# Side-chain replacements in a nanobody against single-stranded DNA-binding protein

The target is the single-stranded DNA-binding protein of Enterobacterales.

Target sequence: MTAHIAAHGRLVSDVQSKATTNGNSMALARMAVSLPCHAADDGQSTFWLAVTAFGKQADFLAKHGKGDLISVSGSMNISQWTGQDGQVNTGYQVLADSVISAKTVRSGGSRRQ

Starting nanobody, numbered sequentially along the chain: EVQLVESGGGLVQPGGSLRLSCAASGFTFSSYDMSWVRQAPGKGLEWVAVIFKINGFTDYVDSVKGRFTISRDNAKKSLYLQMNSLRAEDTAVYYCARVPMLLEFGSLDGIDVRGQGTLVTVSS

The two are predicted to dock like this:
Amino acid sequence: MTAHIAAHGRLVSDVQSKATTNGNSMALARMAVSLPCHAADDGQSTFWLAVTAFGKQADFLAKHGKGDLISVSGSMNISQWTGQDGQVNTGYQVLADSVISAKTVRSGGSRRQ
Amino acid sequence: EVQLVESGGGLVQPGGSLRLSCAASGFTFSSYDMSWVRQAPGKGLEWVAVIFKINGFTDYVDSVKGRFTISRDNAKKSLYLQMNSLRAEDTAVYYCARVPMLLEFGSLDGIDVRGQGTLVTVSS
């Protein structure tokens, strides 16, 4: 059992993509998700989310760049580790099964279907 | 305590084969991506291969593609590297590495733990 997330936000890095041994694609990206946070001065805080995608979703994600708005959904993972300098690192990752943006093609492929 | 223990290194002639093993303990092995990295004499660390935890995705540095195969056995908590068609340039200490989060293709970033290493020497 795992958490499933749906998030909308802005890419903060260019998308890295690569074909696998079997010809499938994999893509890596990072996005900023603005969340309500009543304790914050402007009422919002940024949730940093790493996006991993395979196949069709990777191919679509790879068409995007830094600054683009995307919506993702998929299985969520968290990692926490101590680096060599003693600093704790925390990473939040979604394995995207859906990526949607203004570039989503509607002909014959509508999300409504 | 997280531990990674490599084995299977040795002396081999060019064109030969070796199979490296890594025994993992102290963590839930199936929950992590795993990687092999290597360090040639007098050189820095080089990423060699990664295997993803969920769907078995693998990726390799270009110089070993078609010759090396990374695999894992979650039931035995073990990581493997089958090395075929070995070349003198493959001579290095090979390290098993745990990857909590893959940050970038071909990167050493995101590795938090590695083992003691096993020496592979490819020489006539």

All structures and effects on binding are computational predictions, and none is measured.

## N55R, G56N and L103F

In the starting binder, the first parent, CDR2 residue N55 rests against target F54, G56 has no stable partner, and CDR3 residue L103 grazes target Q16, L28 and R30. In the prediction, N55R, G56N and L103F together seem favorable to binding, and they are carried forward.

R55 stays against target F54, N56 remains free, and F103 meets target R30 and W81. Binder I54 and F57 gain contacts while F52 and L102 lose some. The larger ring at 103 may fill space better, although its effect is not isolated.

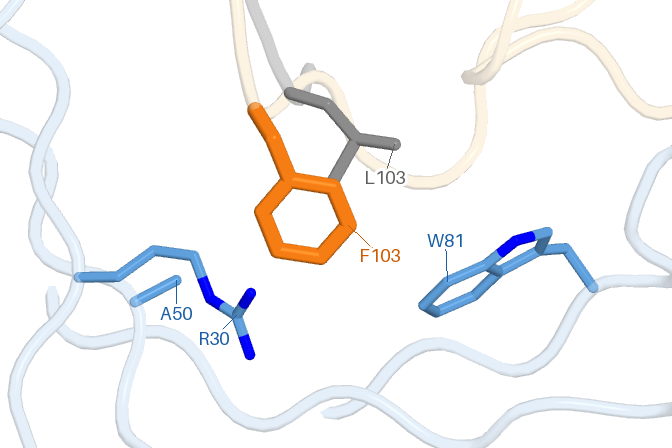
L103F beside target R30, A50 and W81, with the old side chain gray, the new one orange and target residues blue. Here and below, any dashes link polar atoms that lie close in one sampled model; a bond that most other predictions lack is treated as absent in the text.

## L102V, F103R and F105R

This variant combines L102V, F103R and F105R in CDR3. L102 brushes target L28, F103 contacts target R30 and W81, and F105 covers a patch of target strand residues: Q16, S17, K18, M26 and L28. Upon replacement, the complex is predicted to form far less readily, and the parent is kept.

No reliable pose emerges. Two charged side chains are probably poor substitutes for rings on a partly nonpolar surface that already carries positive charge.

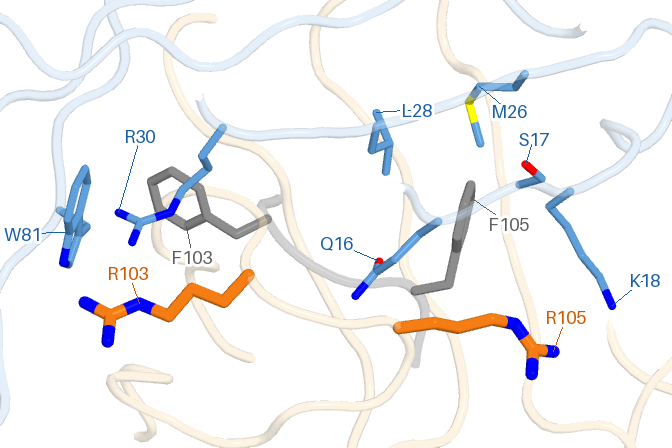
F105R and F103R with target Q16, S17, K18, M26, L28, R30 and W81.

## F52T, P100V and M101G

F52T removes a ring from target M26. P100V replaces a proline that touches target W81 and makes a backbone hydrogen bond to S79, while M101G deletes a side chain spanning target S79, W81 and G91 to Q93. According to the prediction, this variant binds better, and it becomes the parent.

T52 still meets target M26, but V100 and G101 only skim the surface. Binder L102 now settles against target A50, W81 and G91, while F103 and D112 leave W81, and E104 leaves target Q16. A more flexible CDR3 may be what lets the leucine reach this site.

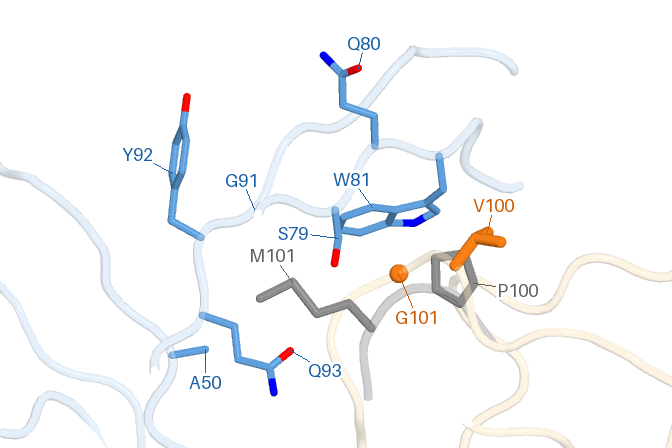
M101G and P100V near target S79, Q80, W81, G91, Y92 and Q93.

## L102Y, F105I and G110I

L102Y enlarges the newly seated leucine, F105I replaces the ring on the strand patch, and G110I adds bulk where the binder grazes target W81. If these are introduced, binding is expected to weaken greatly, so the parent stands.

The variant cannot be placed with confidence. Tyrosine may be too large for the site beside target A50, and isoleucine cannot match a ring's flat face.

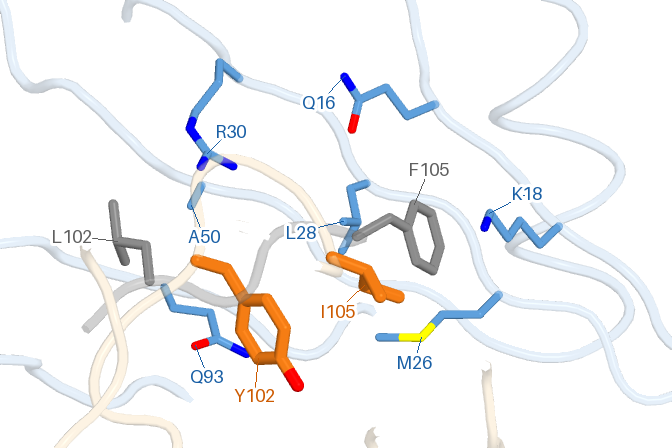
L102Y and F105I overlaid on the parent's pose, near target K18, M26, L28 and A50.

## D59P, F103M and F105K

D59P removes a salt bridge to target K18. F103M replaces a ring now lying on target M26 and L28, and F105K replaces its neighbor on the same patch. Placed in the parent, these seem highly unfavorable to predicted binding and are dropped.

The pose is uncertain, but losing an acid and adding a lysine near target K18 plausibly turns attraction into repulsion.

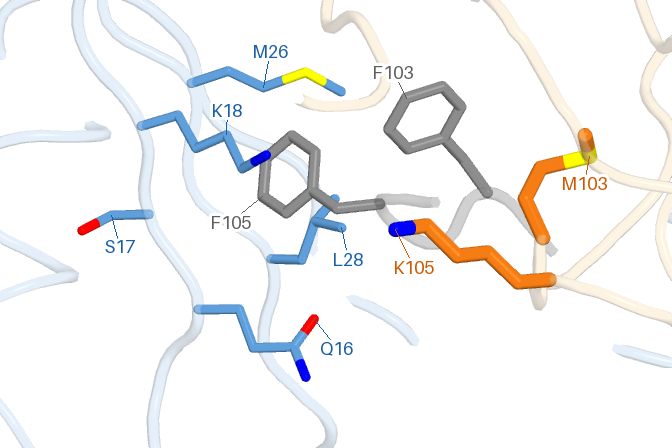
F105K and F103M overlaid on the parent's pose, with target Q16, S17, K18, M26 and L28.

## I54V, R55K and L102P

I54V shortens a side chain touching target F54 and L95, R55K alters another partner of F54, and L102P replaces the leucine at target A50, W81 and G91. With these replacements, the modelled complex forms much less readily, and the parent remains.

No dependable contacts can be read. Proline, which constrains the backbone, is the most drastic change, though the milder two may also contribute.

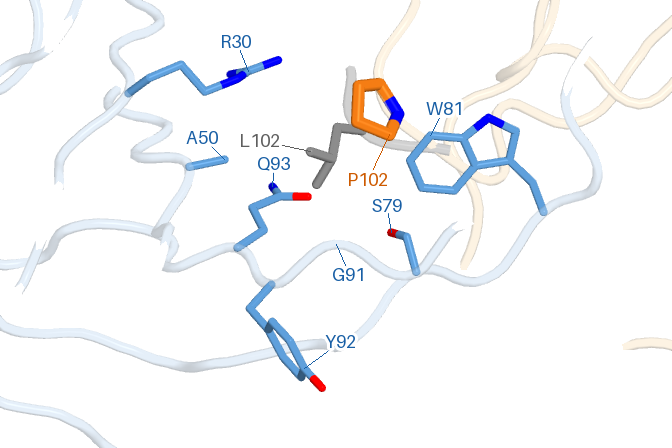
L102P overlaid on the parent's pose, near target A50, S79, W81 and G91.

## T52Y, R55G and V100G

T52Y returns a ring to the position facing target M26. R55G strips a side chain from target F54, and V100G removes one that grazes target S79 to W81. The prediction has this variant binding far worse than the parent, which is retained.

It finds no convincing position on the target. Two added glycines may leave the loops too mobile.

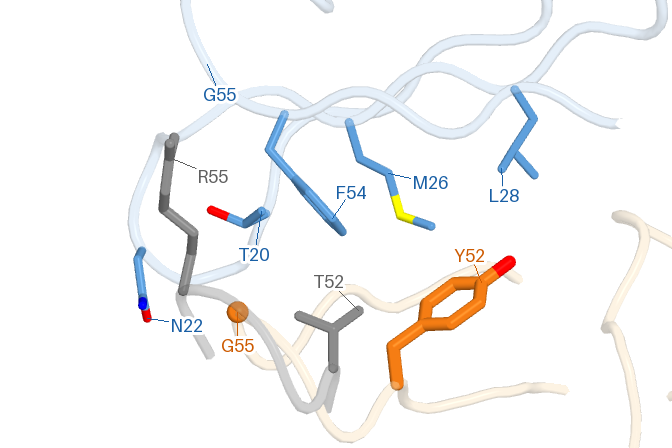
T52Y and R55G near target T20, M26, L28 and F54.

## I54L, D59Q and F103I

I54L reshapes the contact with target F54 and L95, D59Q neutralizes the partner of target K18, and F103I takes the ring off target M26 and L28. If all three enter the binder, predicted binding falls sharply, so none is kept.

The arrangement is unresolved. Glutamine can form hydrogen bonds but no salt bridge, one possible cost alongside the altered branching at 54 and 103.

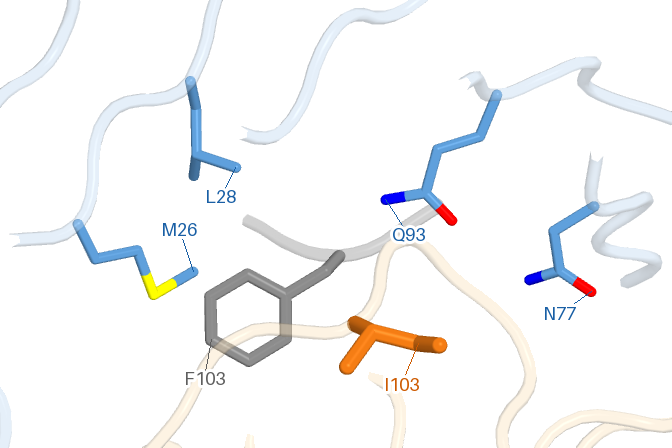
F103I with target M26, L28, N77 and Q93.

## G101L, F105L and L108V

G101L adds a side chain where the loop skims target S79 and W81, F105L replaces the ring on the strand patch, and L108V changes a residue without a lasting contact. The set seems strongly unfavorable to computed binding and is discarded.

No trustworthy pose results. Leucine preserves hydrophobicity at 105, so either the ring's shape matters or the other replacements disturb the loop.

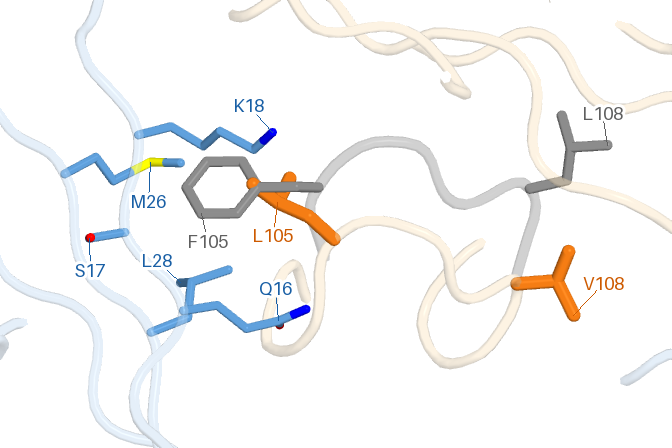
F105L and L108V with target Q16, S17, K18, M26 and L28.

## R55T, F57A and F105L

F57A truncates a ring touching target K18, T20, N24, S25, M26 and F54. It comes with R55T, at target F54, and F105L, on the strand patch. Upon these replacements, the complex is predicted to form far less readily, and the parent stays.

The binder has no well-defined placement, probably because both broad aromatic contacts around target K18 and M26 disappear at once.

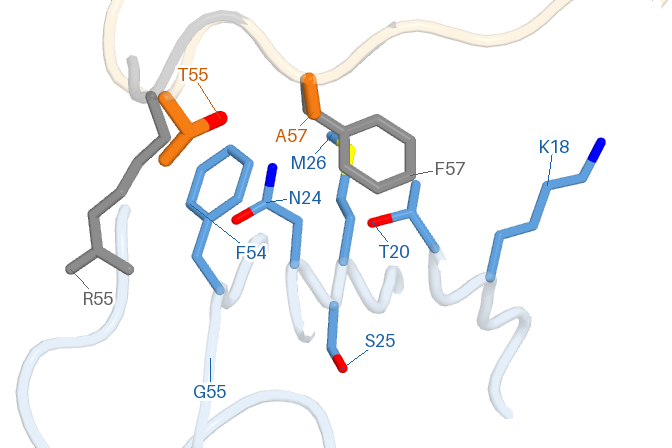
F57A and R55T overlaid on the parent's pose, near target K18, T20, N24, M26 and F54.

## T52F, R55G and L102I

T52F restores the original ring at target M26, R55G removes a partner of target F54, and L102I shifts the branch point beside target A50, W81 and G91. According to the prediction, the variant binds much worse, and it is set aside.

Its contacts are indeterminate. An earlier variant with an aromatic residue at 52 and R55G fares similarly, which casts suspicion on that pair.

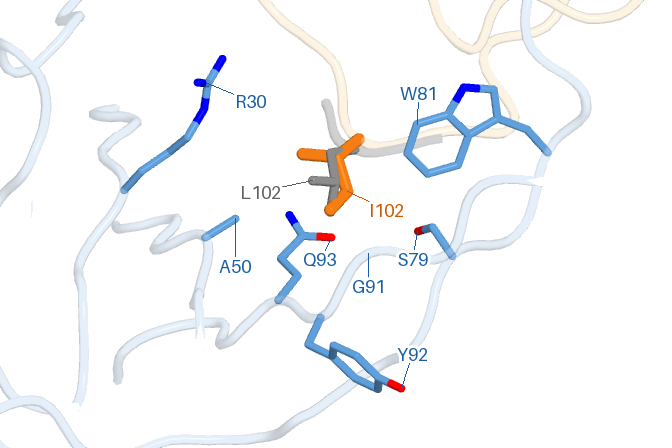
L102I near target A50, S79, W81 and G91.

## K53Y, V99I and L102I

L102I, at the site around target W81, now accompanies K53Y and V99I, where neither old residue holds a steady contact. If these are introduced, binding is expected to improve, and the variant becomes the parent.

I102 keeps target A50, W81 and G91 and adds S79, while binder F57 loses target F54. Y53 and I99 make no stable contact. Isoleucine may fit more snugly, or the other two may help shape the loops. The preceding variant's decline therefore more likely stems from T52F or R55G.

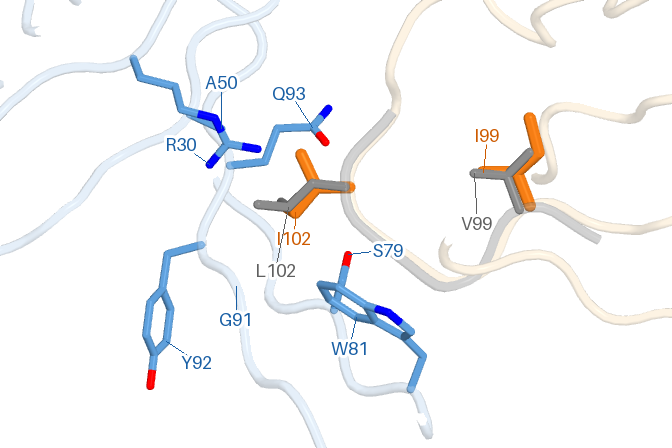
L102I and V99I near target A50, S79, W81 and G91.

## T52R, R55Y and D59T

T52R, R55Y and D59T all lie in CDR2. In this parent, T52 touches target M26 and F54, R55 contacts F54 and makes a backbone hydrogen bond with target N24, and D59 pairs with target K18. Together the replacements seem very unfavorable to predicted binding and are not adopted.

No pose is well supported. Crowding at binder position 52 and loss of the salt bridge are both plausible causes.

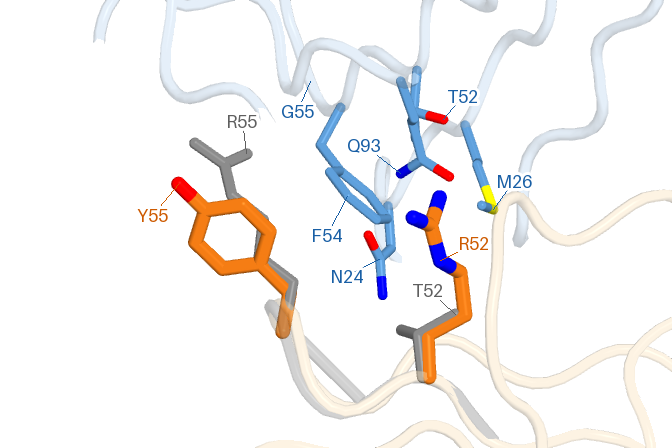
R55Y and T52R overlaid on the parent's pose, near target N24, M26 and F54.

## T52I, G101M and I102L

T52I alters the contact with target M26 and F54. G101M and I102L restore starting residues where glycine skims target S79 and W81 and isoleucine sits against them. Upon replacement, the modelled complex forms far less readily, leaving the parent in place.

I52 keeps the same partners. M101 reclaims target S79, W81 and G91 to Q93, and V100 gains a backbone hydrogen bond to S79. However, L102 moves to target L28, and F103 loses target M26 and L28. Methionine apparently competes with residue 102 for one site, gaining contacts at its neighbors' expense.

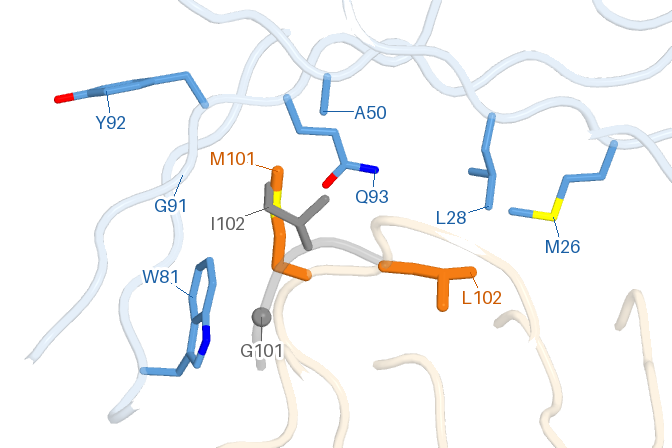
I102L and G101M near target M26, L28, A50, W81 and G91.

## D59T, I102T and F103W

D59T removes the charge facing target K18, I102T puts a hydroxyl on the residue at target A50, S79, W81 and G91, and F103W enlarges the ring on target M26 and L28. This variant is predicted to bind far worse and is not carried forward.

W103 holds the same partners, but T59 hardly reaches target K18, and T102 leaves its site for target R30. New contacts, including a hydrogen bond from Y53 to target N77, seemingly cannot offset the lost salt bridge and nonpolar packing.

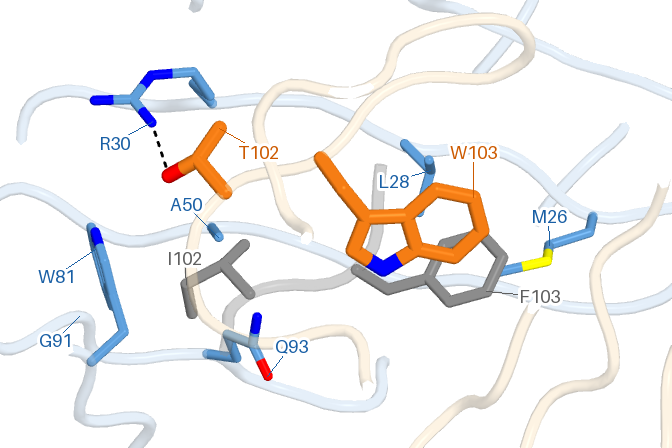
I102T and F103W near target M26, L28, R30, A50 and W81.

## F57L, V100L and G101E

F57L replaces the ring spanning target K18, T20 and N24 to M26, while V100L and G101E enlarge residues that brush target S79 and W81. If they are introduced, computed binding weakens greatly, and the parent is kept.

The binder's position is uncertain. Leucine may cover too little surface at 57, and glutamate adds charge and bulk where the loop may need glycine.

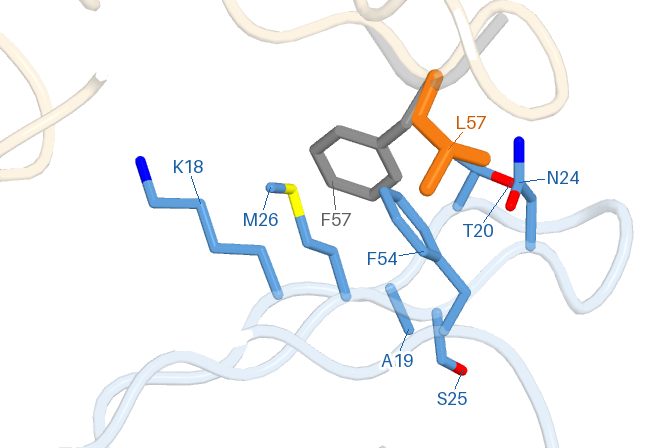
F57L overlaid on the parent's pose, near target K18, T20, N24, S25 and M26.

## R55N, I102L and F103L

R55N, I102L and F103L are reversions, at residues touching target N24 and F54, the W81 site, and M26 and L28, respectively. In the parent they seem unfavorable to predicted binding, though less severely than the other rejected sets, and they are dropped.

Most packing survives, but N55 lacks the hydrogen bond with target N24, and L102 lacks target S79. L103 retains target M26 and L28. The loops probably stay seated with a looser fit.

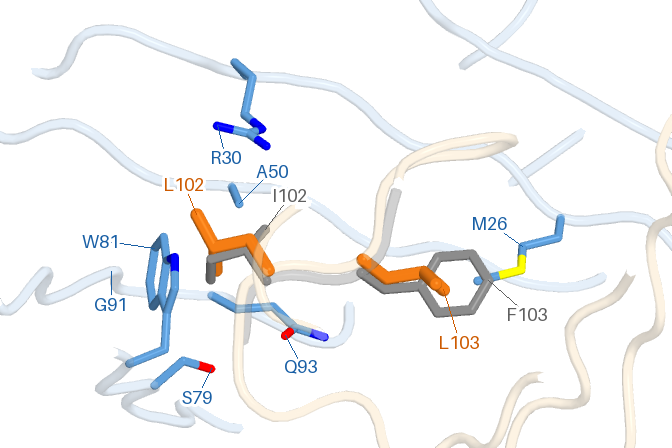
I102L and F103L near target M26, A50, S79, W81 and G91.

## T52L, D59E and F103Y

T52L enlarges the residue at target M26 and F54, D59E lengthens the acid paired with target K18, and F103Y adds a hydroxyl to the ring on target M26 and L28. With these replacements, the complex is expected to form much less readily, so the parent stands.

There is no reliable pose to explain the result. Since charge and ring both survive, the fit may be sensitive to size.

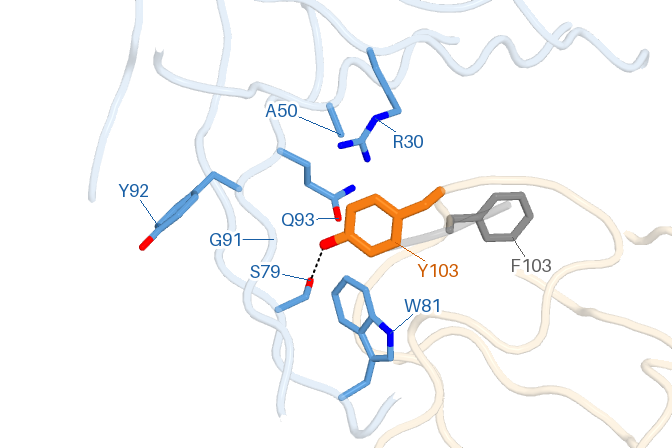
F103Y near target R30, A50, W81 and Q93.

## I54V, R55M and F105T

I54V trims the contact with target F54 and L95, R55M neutralizes the residue at target N24 and F54, and F105T removes the ring from the strand patch. According to the prediction, this variant binds far worse, and it is discarded.

No credible placement is found. Threonine is probably too small and polar to cover the patch, although the CDR2 replacements may share responsibility.

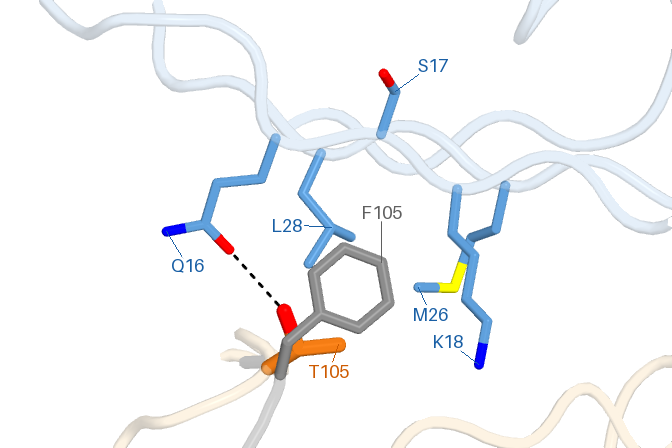
F105T with target Q16, S17, K18, M26 and L28.

## The resulting design

The best design carries F52T, K53Y, N55R, G56N, V99I, P100V, M101G, L102I and L103F. It is predicted to bind far better than the starting nanobody, with moderate confidence in the modelled interface.

Final sequence: EVQLVESGGGLVQPGGSLRLSCAASGFTFSSYDMSWVRQAPGKGLEWVAVITYIRNFTDYVDSVKGRFTISRDNAKKSLYLQMNSLRAEDTAVYYCARIVGIFEFGSLDGIDVRGQGTLVTVSS

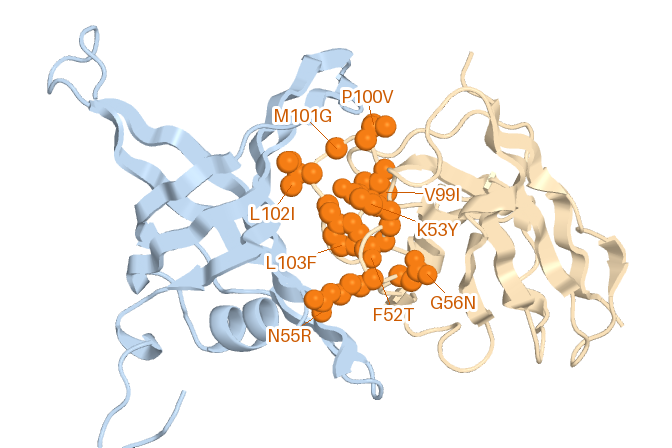
The final complex, with the target pale blue, the binder pale orange and side chains that differ from the start as orange spheres.

## What the predictions favor

Because replacements always come in groups, preferences at single positions are inferences. The predictions favor phenylalanines at binder positions 57, 103 and 105, gathered around target M26, with the latter two also on L28. Every variant that replaces F57 or F105 fares far worse. At 102 they favor a branched nonpolar side chain, isoleucine in the best design, against target A50, S79, W81 and G91, with glycine at 101 leaving it room. Binder D109 adds a hydrogen bond to target W81.

In CDR2, the favored combination is a small threonine at 52, isoleucine at 54 against target F54 and L95, arginine at 55 beside target N24 and F54, and aspartate at 59 for the salt bridge to target K18.

The predictions argue against bulk at 101, positive charge or smaller side chains in place of the rings, polar residues or proline at 102, a ring at 52 paired with glycine at 55, and replacement of D59. Even an added contact appears unhelpful when it displaces residues 102 and 103 from their sites.